# Substitutions in a minibinder against an Acinetobacter DUF7710 protein

The target is a DUF7710 domain-containing protein from Acinetobacter.

Target sequence: MNDDYIWVIQSSENLNIIGCFIQKNEAEKYIFENKLKCILTKYPVNITVYDWVIQKEFWQPKNDLQRNSKFRARFSSAYLEHEHYFQEL

Starting binder sequence: SLEKKIKEKAKELAKEIKKLGFEFVYFMMAVESRGEIYYVAFIRLKDDERKVFGWFVVHVPASEEDPDEAAERVKEEFRENIEEFLEELEESEQ

The two are predicted to dock like this:
Amino acid sequence: MNDDYIWVIQSSENLNIIGCFIQKNEAEKYIFENKLKCILTKYPVNITVYDWVIQKEFWQPKNDLQRNSKFRARFSSAYLEHEHYFQEL
Amino acid sequence: SLEKKIKEKAKELAKEIKKLGFEFVYFMMAVESRGEIYYVAFIRLKDDERKVFGWFVVHVPASEEDPDEAAERVKEEFRENIEEFLEELEESEQ
């Protein structure tokens, strides 16, 4: 059972991964303290996004091209819960 | 606007909290998630002499139907969280 998640901060400037947090509120604290424009995304632990979306029945491969390594390497994280902190007010 | 109303409520809170000796910082960001906009408001309380730090966060949809009521609700949520923090602090100092 992979109910464990972490929160990953990616810089909006270059999508660099800034850090990973077990608790969302610690990630939010970092964003607040640095007024960071970023994307905060909830990633499952010990499973790839590709396998996770199949497990959750959000998506299924329809052919072998969608199972090969090239397709897996490009699989989008768009299914994951995420928040785009885009403007200080 | 809701943004301005929340800022005004944060200023009201700041006056109350500074009487207790805390440094008060407020800041807010617009956040987009799945095509919807909401605001994430942050407050930090700090007293360097006692080495005490508290931080609080409230999320509110940008499209609230009644901005005055929503801003007041945000203030009340912050107040409740801050009061709980201060109560725990007082207990730890006893």
């Amino acid at each position: 059972m992979n109910d464990d998640y972490i929160w990953v901060i990616q810089s909006s400037e270059n999508l660099n991964i800034i850090g990973c947090f077990i608790q969302k509120n610690e990630a939010e604290k970092y964003i607040f303290e640095n007024k960071l424009k970023c994307i905060l995304t909830k990633y499952p632990v010990n499973i790839t996004v590709y396998d996770w979306v199949i497990q959750k029945e959000f998506w299924q491969p329809k052919n072998d091209l969608q199972r090969n390594s090239k397709f897996r390497a490009r699989f989008s994280s768009a299914y994951l819960e995420h928040e785009h902190y885009f403007q200080e007010l | 606007s809701l943004e301005k109303k929340i800022k005004e409520k944060a200023k009201e809170l700041a006056k109350e909290i500074k009487k207790l000796g805390f440094e008060f910082v407020y800041f807010m960001m617009a956040v987009e998630s799945r095509g919807e906009i909401y605001y994430v408001a942050f407050i930090r309380l700090k007293d360097d002499e006692r080495k005490v730090f508290g931080w609080f966060v409230v999320h509110v949809p940008a499209s609230e139907e009644d901005p005055d009521e929503a801003a007041e609700r945000v203030k009340e949520e912050f107040r409740e969280n801050i009061e709980e923090f201060l109560e725990e602090l007082e207990e730890s100092e006893q």

All structures and binding outcomes described here are computed predictions, and none has been measured.

## The target helix and chain end

The first candidate carries W55->E in strand 3 of the binder and is predicted to weaken binding greatly. W55 rests against N25, E28 and K29 of the target helix, whereas the glutamate variant cannot be placed reliably on the target. Losing the broad ring and bringing a negative charge near target E28 may both contribute. W55 stays.

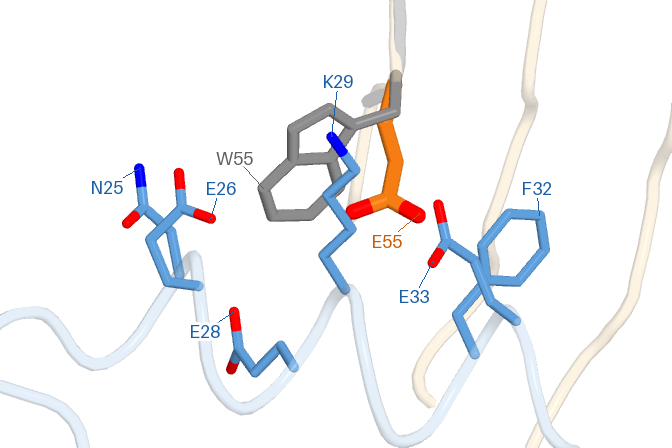
W55->E, laid onto the parent's pose near target N25, E28 and K29, with the old side chain gray, the new one orange and target residues blue. Each close-up shows one of several predicted models, with close polar atoms joined by dashes; the text goes by what most predictions agree on, which may be fewer bonds.

With F27->R in binder strand 1, predicted affinity is higher. The phenylalanine touches target F32, K35 and E88. The arginine still lies against K35, despite their like charges, and hydrogen-bonds to the backbone of target F32 and E33. Exposed carbonyls at the end of a helix generally suit a positive donor, which may explain the gain, although nearby packing also shifts. R27 enters the parent sequence.

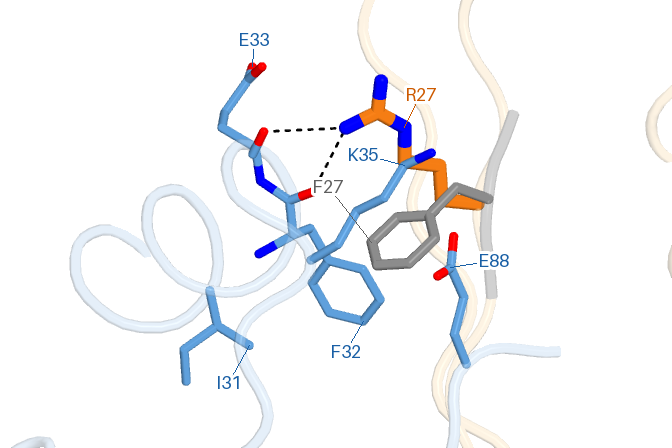
F27->R with target F32, E33, K35 and E88.

E3->P, in the binder's first helix, is predicted to improve binding. Both side chains touch the target's last residue, L89, so the contacts do not explain the difference. P3 is carried forward.

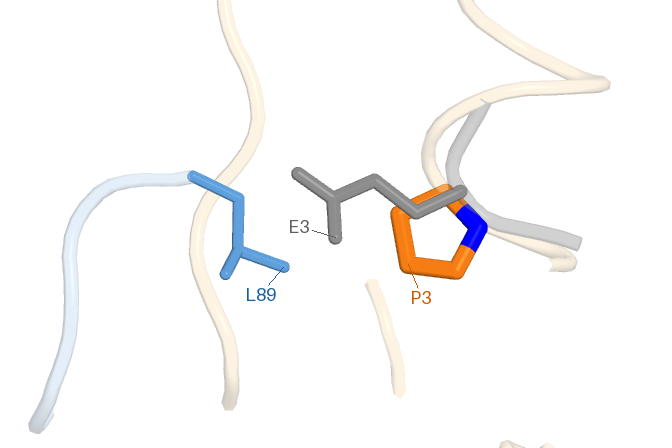
E3->P beside target L89.

## The paired strands

The candidate with E32->W in binder strand 1 is inferior by the score. Either residue pairs through its backbone with target H84 and leans on target F86. The bulky indole may be awkward to accommodate, though the contacts show no cause. The parent sequence keeps E32.

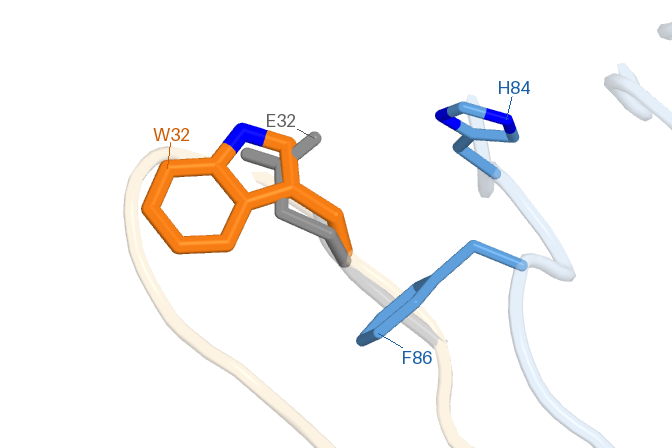
E32->W with target H84 and F86.

One position earlier, V31->W is predicted to impair binding severely. The valine fits against target E83 and Y85, and the tryptophan variant has no dependable bound arrangement. The space probably cannot take a large ring without disturbing the strand pairing on either side. V31 is retained.

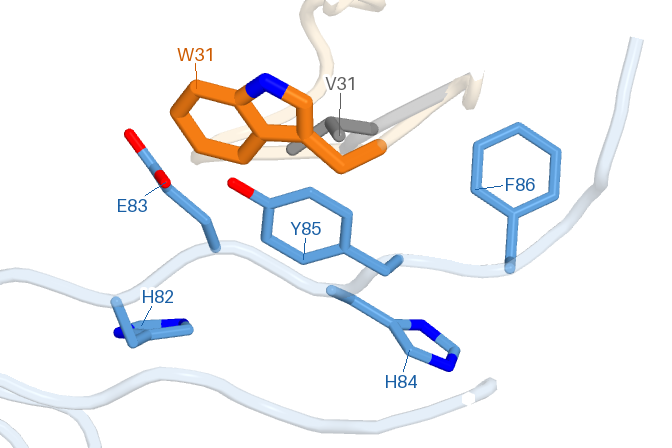
V31->W, laid onto the parent's pose near target E83 and Y85.

Predicted affinity is much lower with A30->G in the same strand. The alanine forms backbone hydrogen bonds with target F86 and Q87 and contacts F86 and L89; with glycine, the binder's placement becomes uncertain. Glycine could in principle make the same bonds, so its flexibility and missing methyl group are the likelier causes. The substitution is dropped.

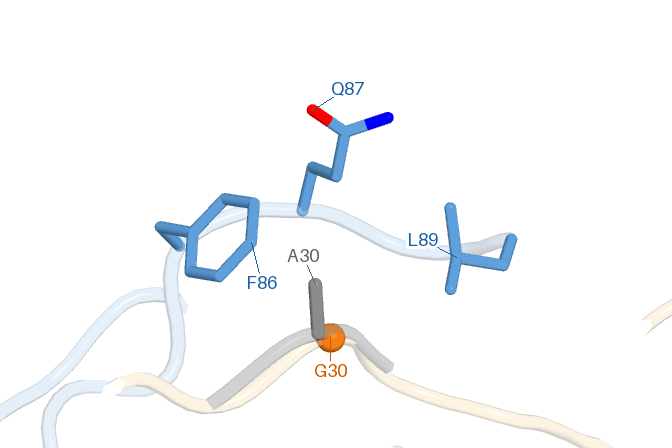
A30->G with target F86, Q87 and L89.

## The binder sheet facing the helix

R44->K, in binder strand 2, is predicted to weaken binding sharply. Both residues form a salt bridge with target E33, but elsewhere binder V57 loses contact with target E28. The longer, forked arginine side chain may hold the sheet in a better position, although the contacts only partly account for so large an effect. R44 remains.

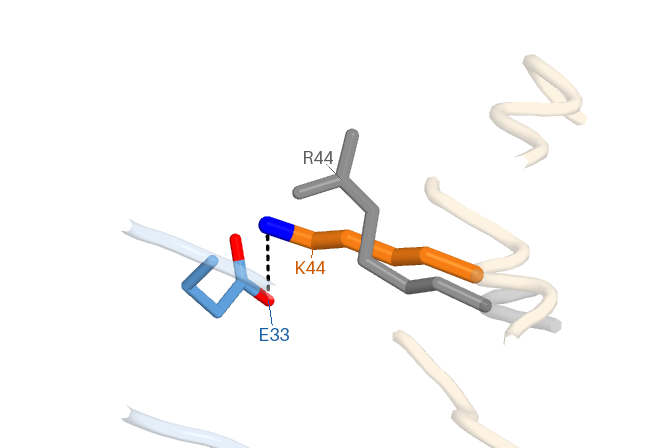
R44->K opposite target E33.

In binder strand 3, F53->E is predicted to strengthen binding. The phenylalanine makes no lasting contact with the target, while the glutamate forms a salt bridge with target K29. That pairing apparently outweighs the nearby negative charge of target E33, and E53 joins the parent sequence.

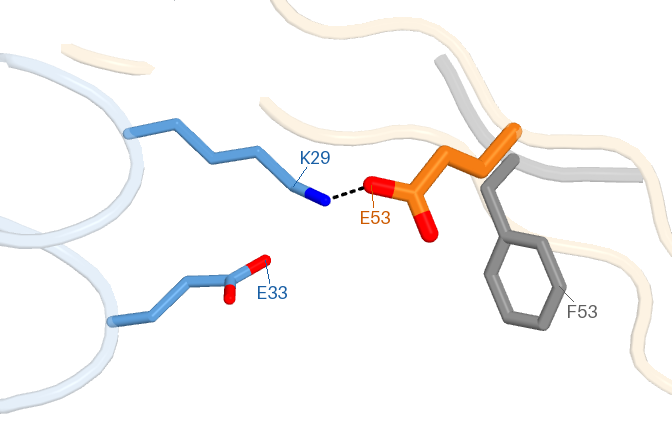
F53->E with target K29 and E33.

## The target's last strand and adjacent helix

M29->L in binder strand 1 gives a candidate that is far inferior by the score. The methionine spans target F32 in the helix and Y85, Q87 and E88 in the strand. Leucine keeps these contacts except Q87, and binder R27 no longer rests on target F32. A flexible, unbranched chain seems to fit this junction better than a branched one of similar size. M29 is kept.

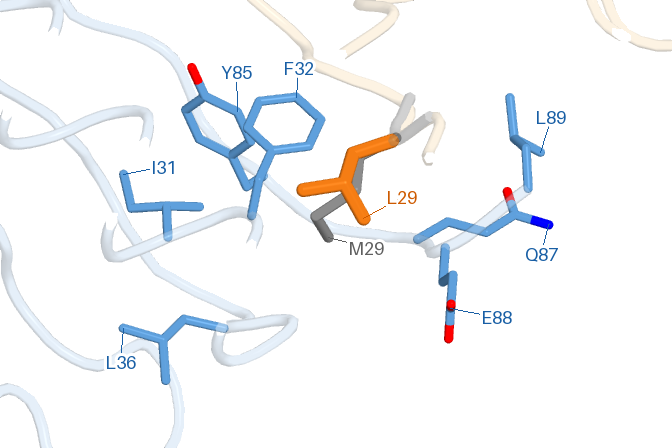
M29->L among target F32, Y85, Q87 and E88.

The neighbouring substitution M28->G leaves predicted affinity about the same. Glycine preserves the backbone hydrogen bond with target L89 but gives up the packing against it. Binder R27 also loses its bond to the target E33 backbone, and binder M29 its contact with target Q87. This suggests that the Q87 contact alone does not explain the preceding leucine result. The parent sequence retains M28.

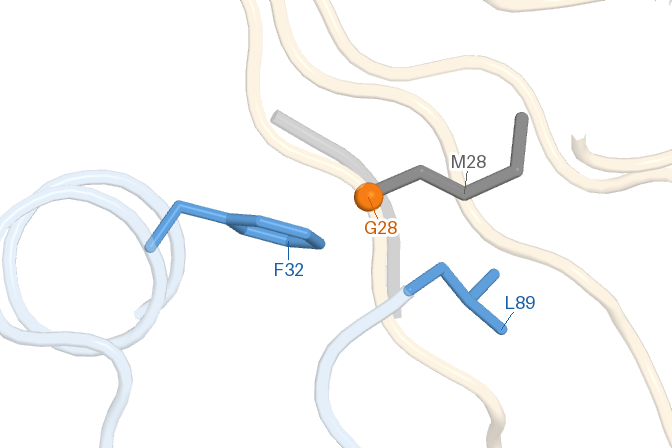
M28->G with target F32 and L89.

H59->R, in binder strand 3, is superior by the score. The histidine only grazes target K24, E28, E83 and Y85. The arginine reaches E28 in the helix and E83 in the strand with salt bridges, which probably more than offset its proximity to target K24 and the loss of the bond between binder R27 and the target E33 backbone. R59 is carried forward.

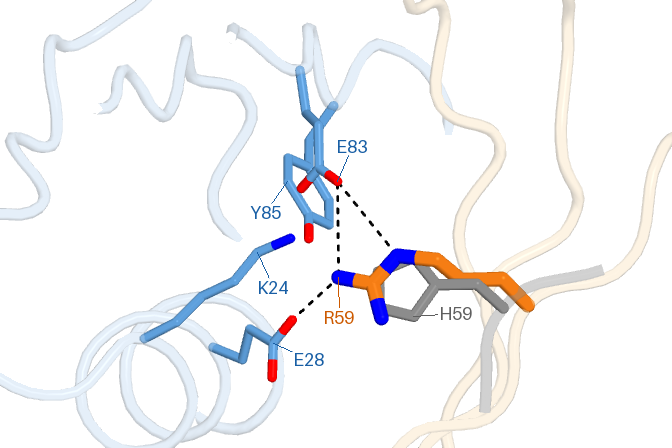
H59->R with target K24, E28, E83 and Y85.

A30->L in binder strand 1 makes no appreciable difference to predicted binding. Leucine maintains the backbone bonds to target F86 and Q87 and the packing with F86 and L89, and adds packing against Q87. Taken with the glycine result, this suggests that the position needs a side chain but that a methyl group is enough. A30 stays.

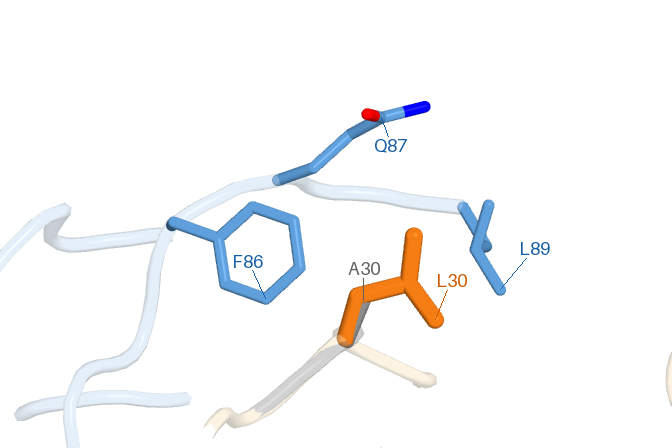
A30->L with target F86, Q87 and L89.

The candidate bearing F42->Y in binder strand 2 is comparable to the parent sequence by the score. Both rings lie against target K29, F32 and E33, and the tyrosine adds a hydrogen bond to E33. That bond may merely replace ones made with water. The substitution is not adopted.

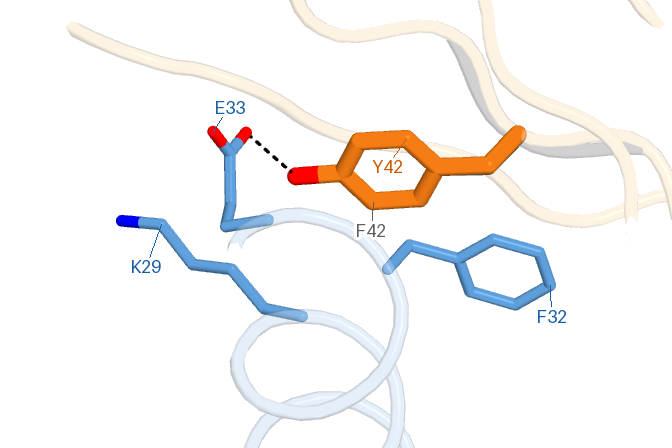
F42->Y against target K29, F32 and E33.

With E32->A in binder strand 1, predicted affinity is essentially unchanged. The backbone bond to target H84 and the contact with target F86 both persist, implying that the carboxylate contributes little. The binder keeps E32.

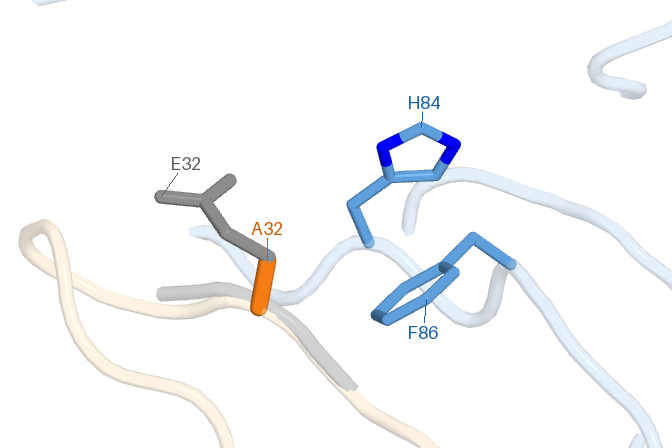
E32->A with target H84 and F86.

## The binder's second helix and the interface rim

A70->L, in the binder's second helix, has no clear effect on predicted binding. Neither residue engages the target consistently. A hydrogen bond appears elsewhere, between binder Y38 and target E83, without evident benefit, and A70 is retained.

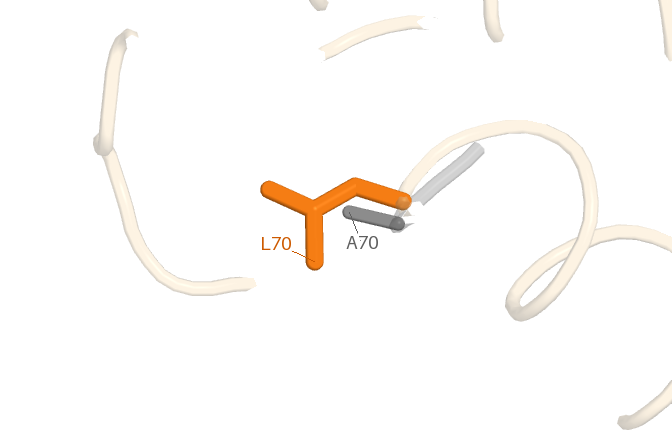
A70->L, with no target residue close enough to be drawn.

R59->D in binder strand 3 is predicted to impair binding. The salt bridges to target E28 and E83 disappear, and the short aspartate, probably repelled by those acids, finds no stable partner. Binder S33 and W55 also lose their bonds to the backbone of target H82 and N25, respectively, and binder V57 parts from target E28. R59 stays in the parent sequence.

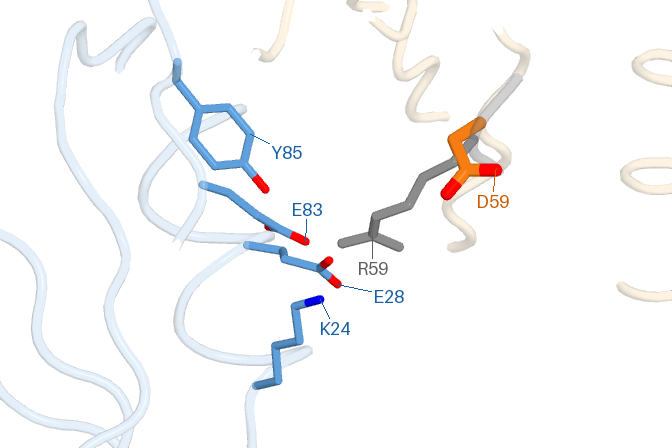
R59->D with target K24, E28, E83 and Y85.

E32->M in binder strand 1 is predicted neither to strengthen nor to weaken binding. Like glutamate, methionine pairs with the backbone of target H84 and touches target F86. The position seems to work mainly through its backbone, with only the bulky tryptophan penalized among the residues tried. E32 remains.

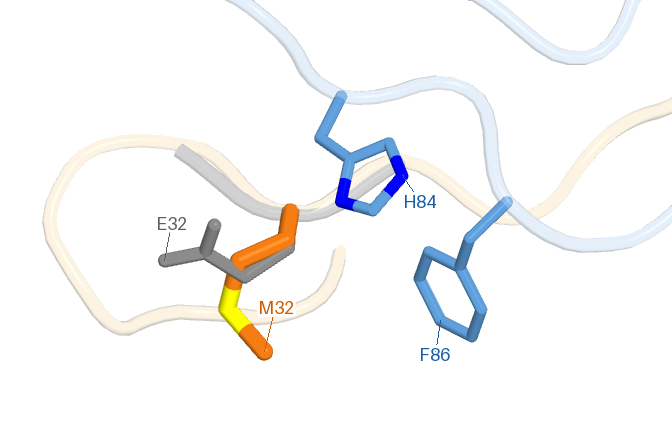
E32->M with target H84 and F86.

## The whole interface

The best design overall combines E3->P, F27->R, F53->E and H59->R. Its predicted affinity is far higher than that of the starting binder, and its interface is modelled with confidence.

Final binder sequence: SLPKKIKEKAKELAKEIKKLGFEFVYRMMAVESRGEIYYVAFIRLKDDERKVEGWFVVRVPASEEDPDEAAERVKEEFRENIEEFLEELEESEQ

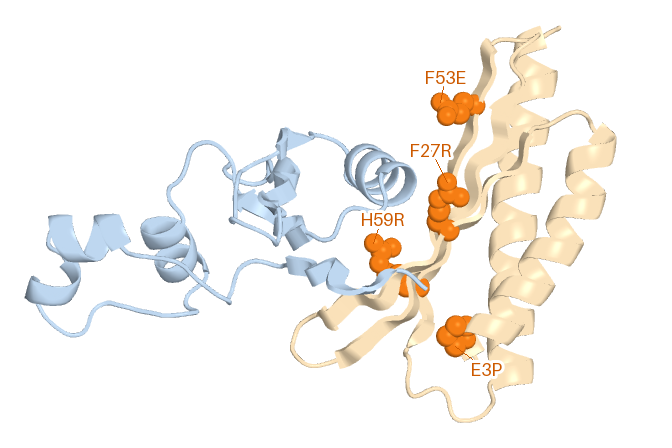
The final complex, with the target pale blue, the binder pale orange and the side chains that differ from the start as orange spheres.

The predictions favor a binder whose first strand pairs, through the backbone of residues 28, 30 and 32, with the target segment from H84 to L89. Along that binder strand they favor methionine at 29, a compact valine at 31, and alanine or leucine at 30, while the side chains at 28 and 32 matter less. Against the target helix, they favor tryptophan at binder position 55 and accept phenylalanine or tyrosine at 42.

Around this core, the preferred charges complement the local target surface: binder R27 at the end of the helix, R44 opposite target E33, E53 opposite target K29, and R59 between target E28 and E83. Proline is preferred at binder position 3, for unclear reasons. On the same computed evidence, the binder should avoid tryptophan at 31 or 32, glycine at 30, acidic residues at 55 or 59, and the seemingly conservative leucine at 29 and lysine at 44.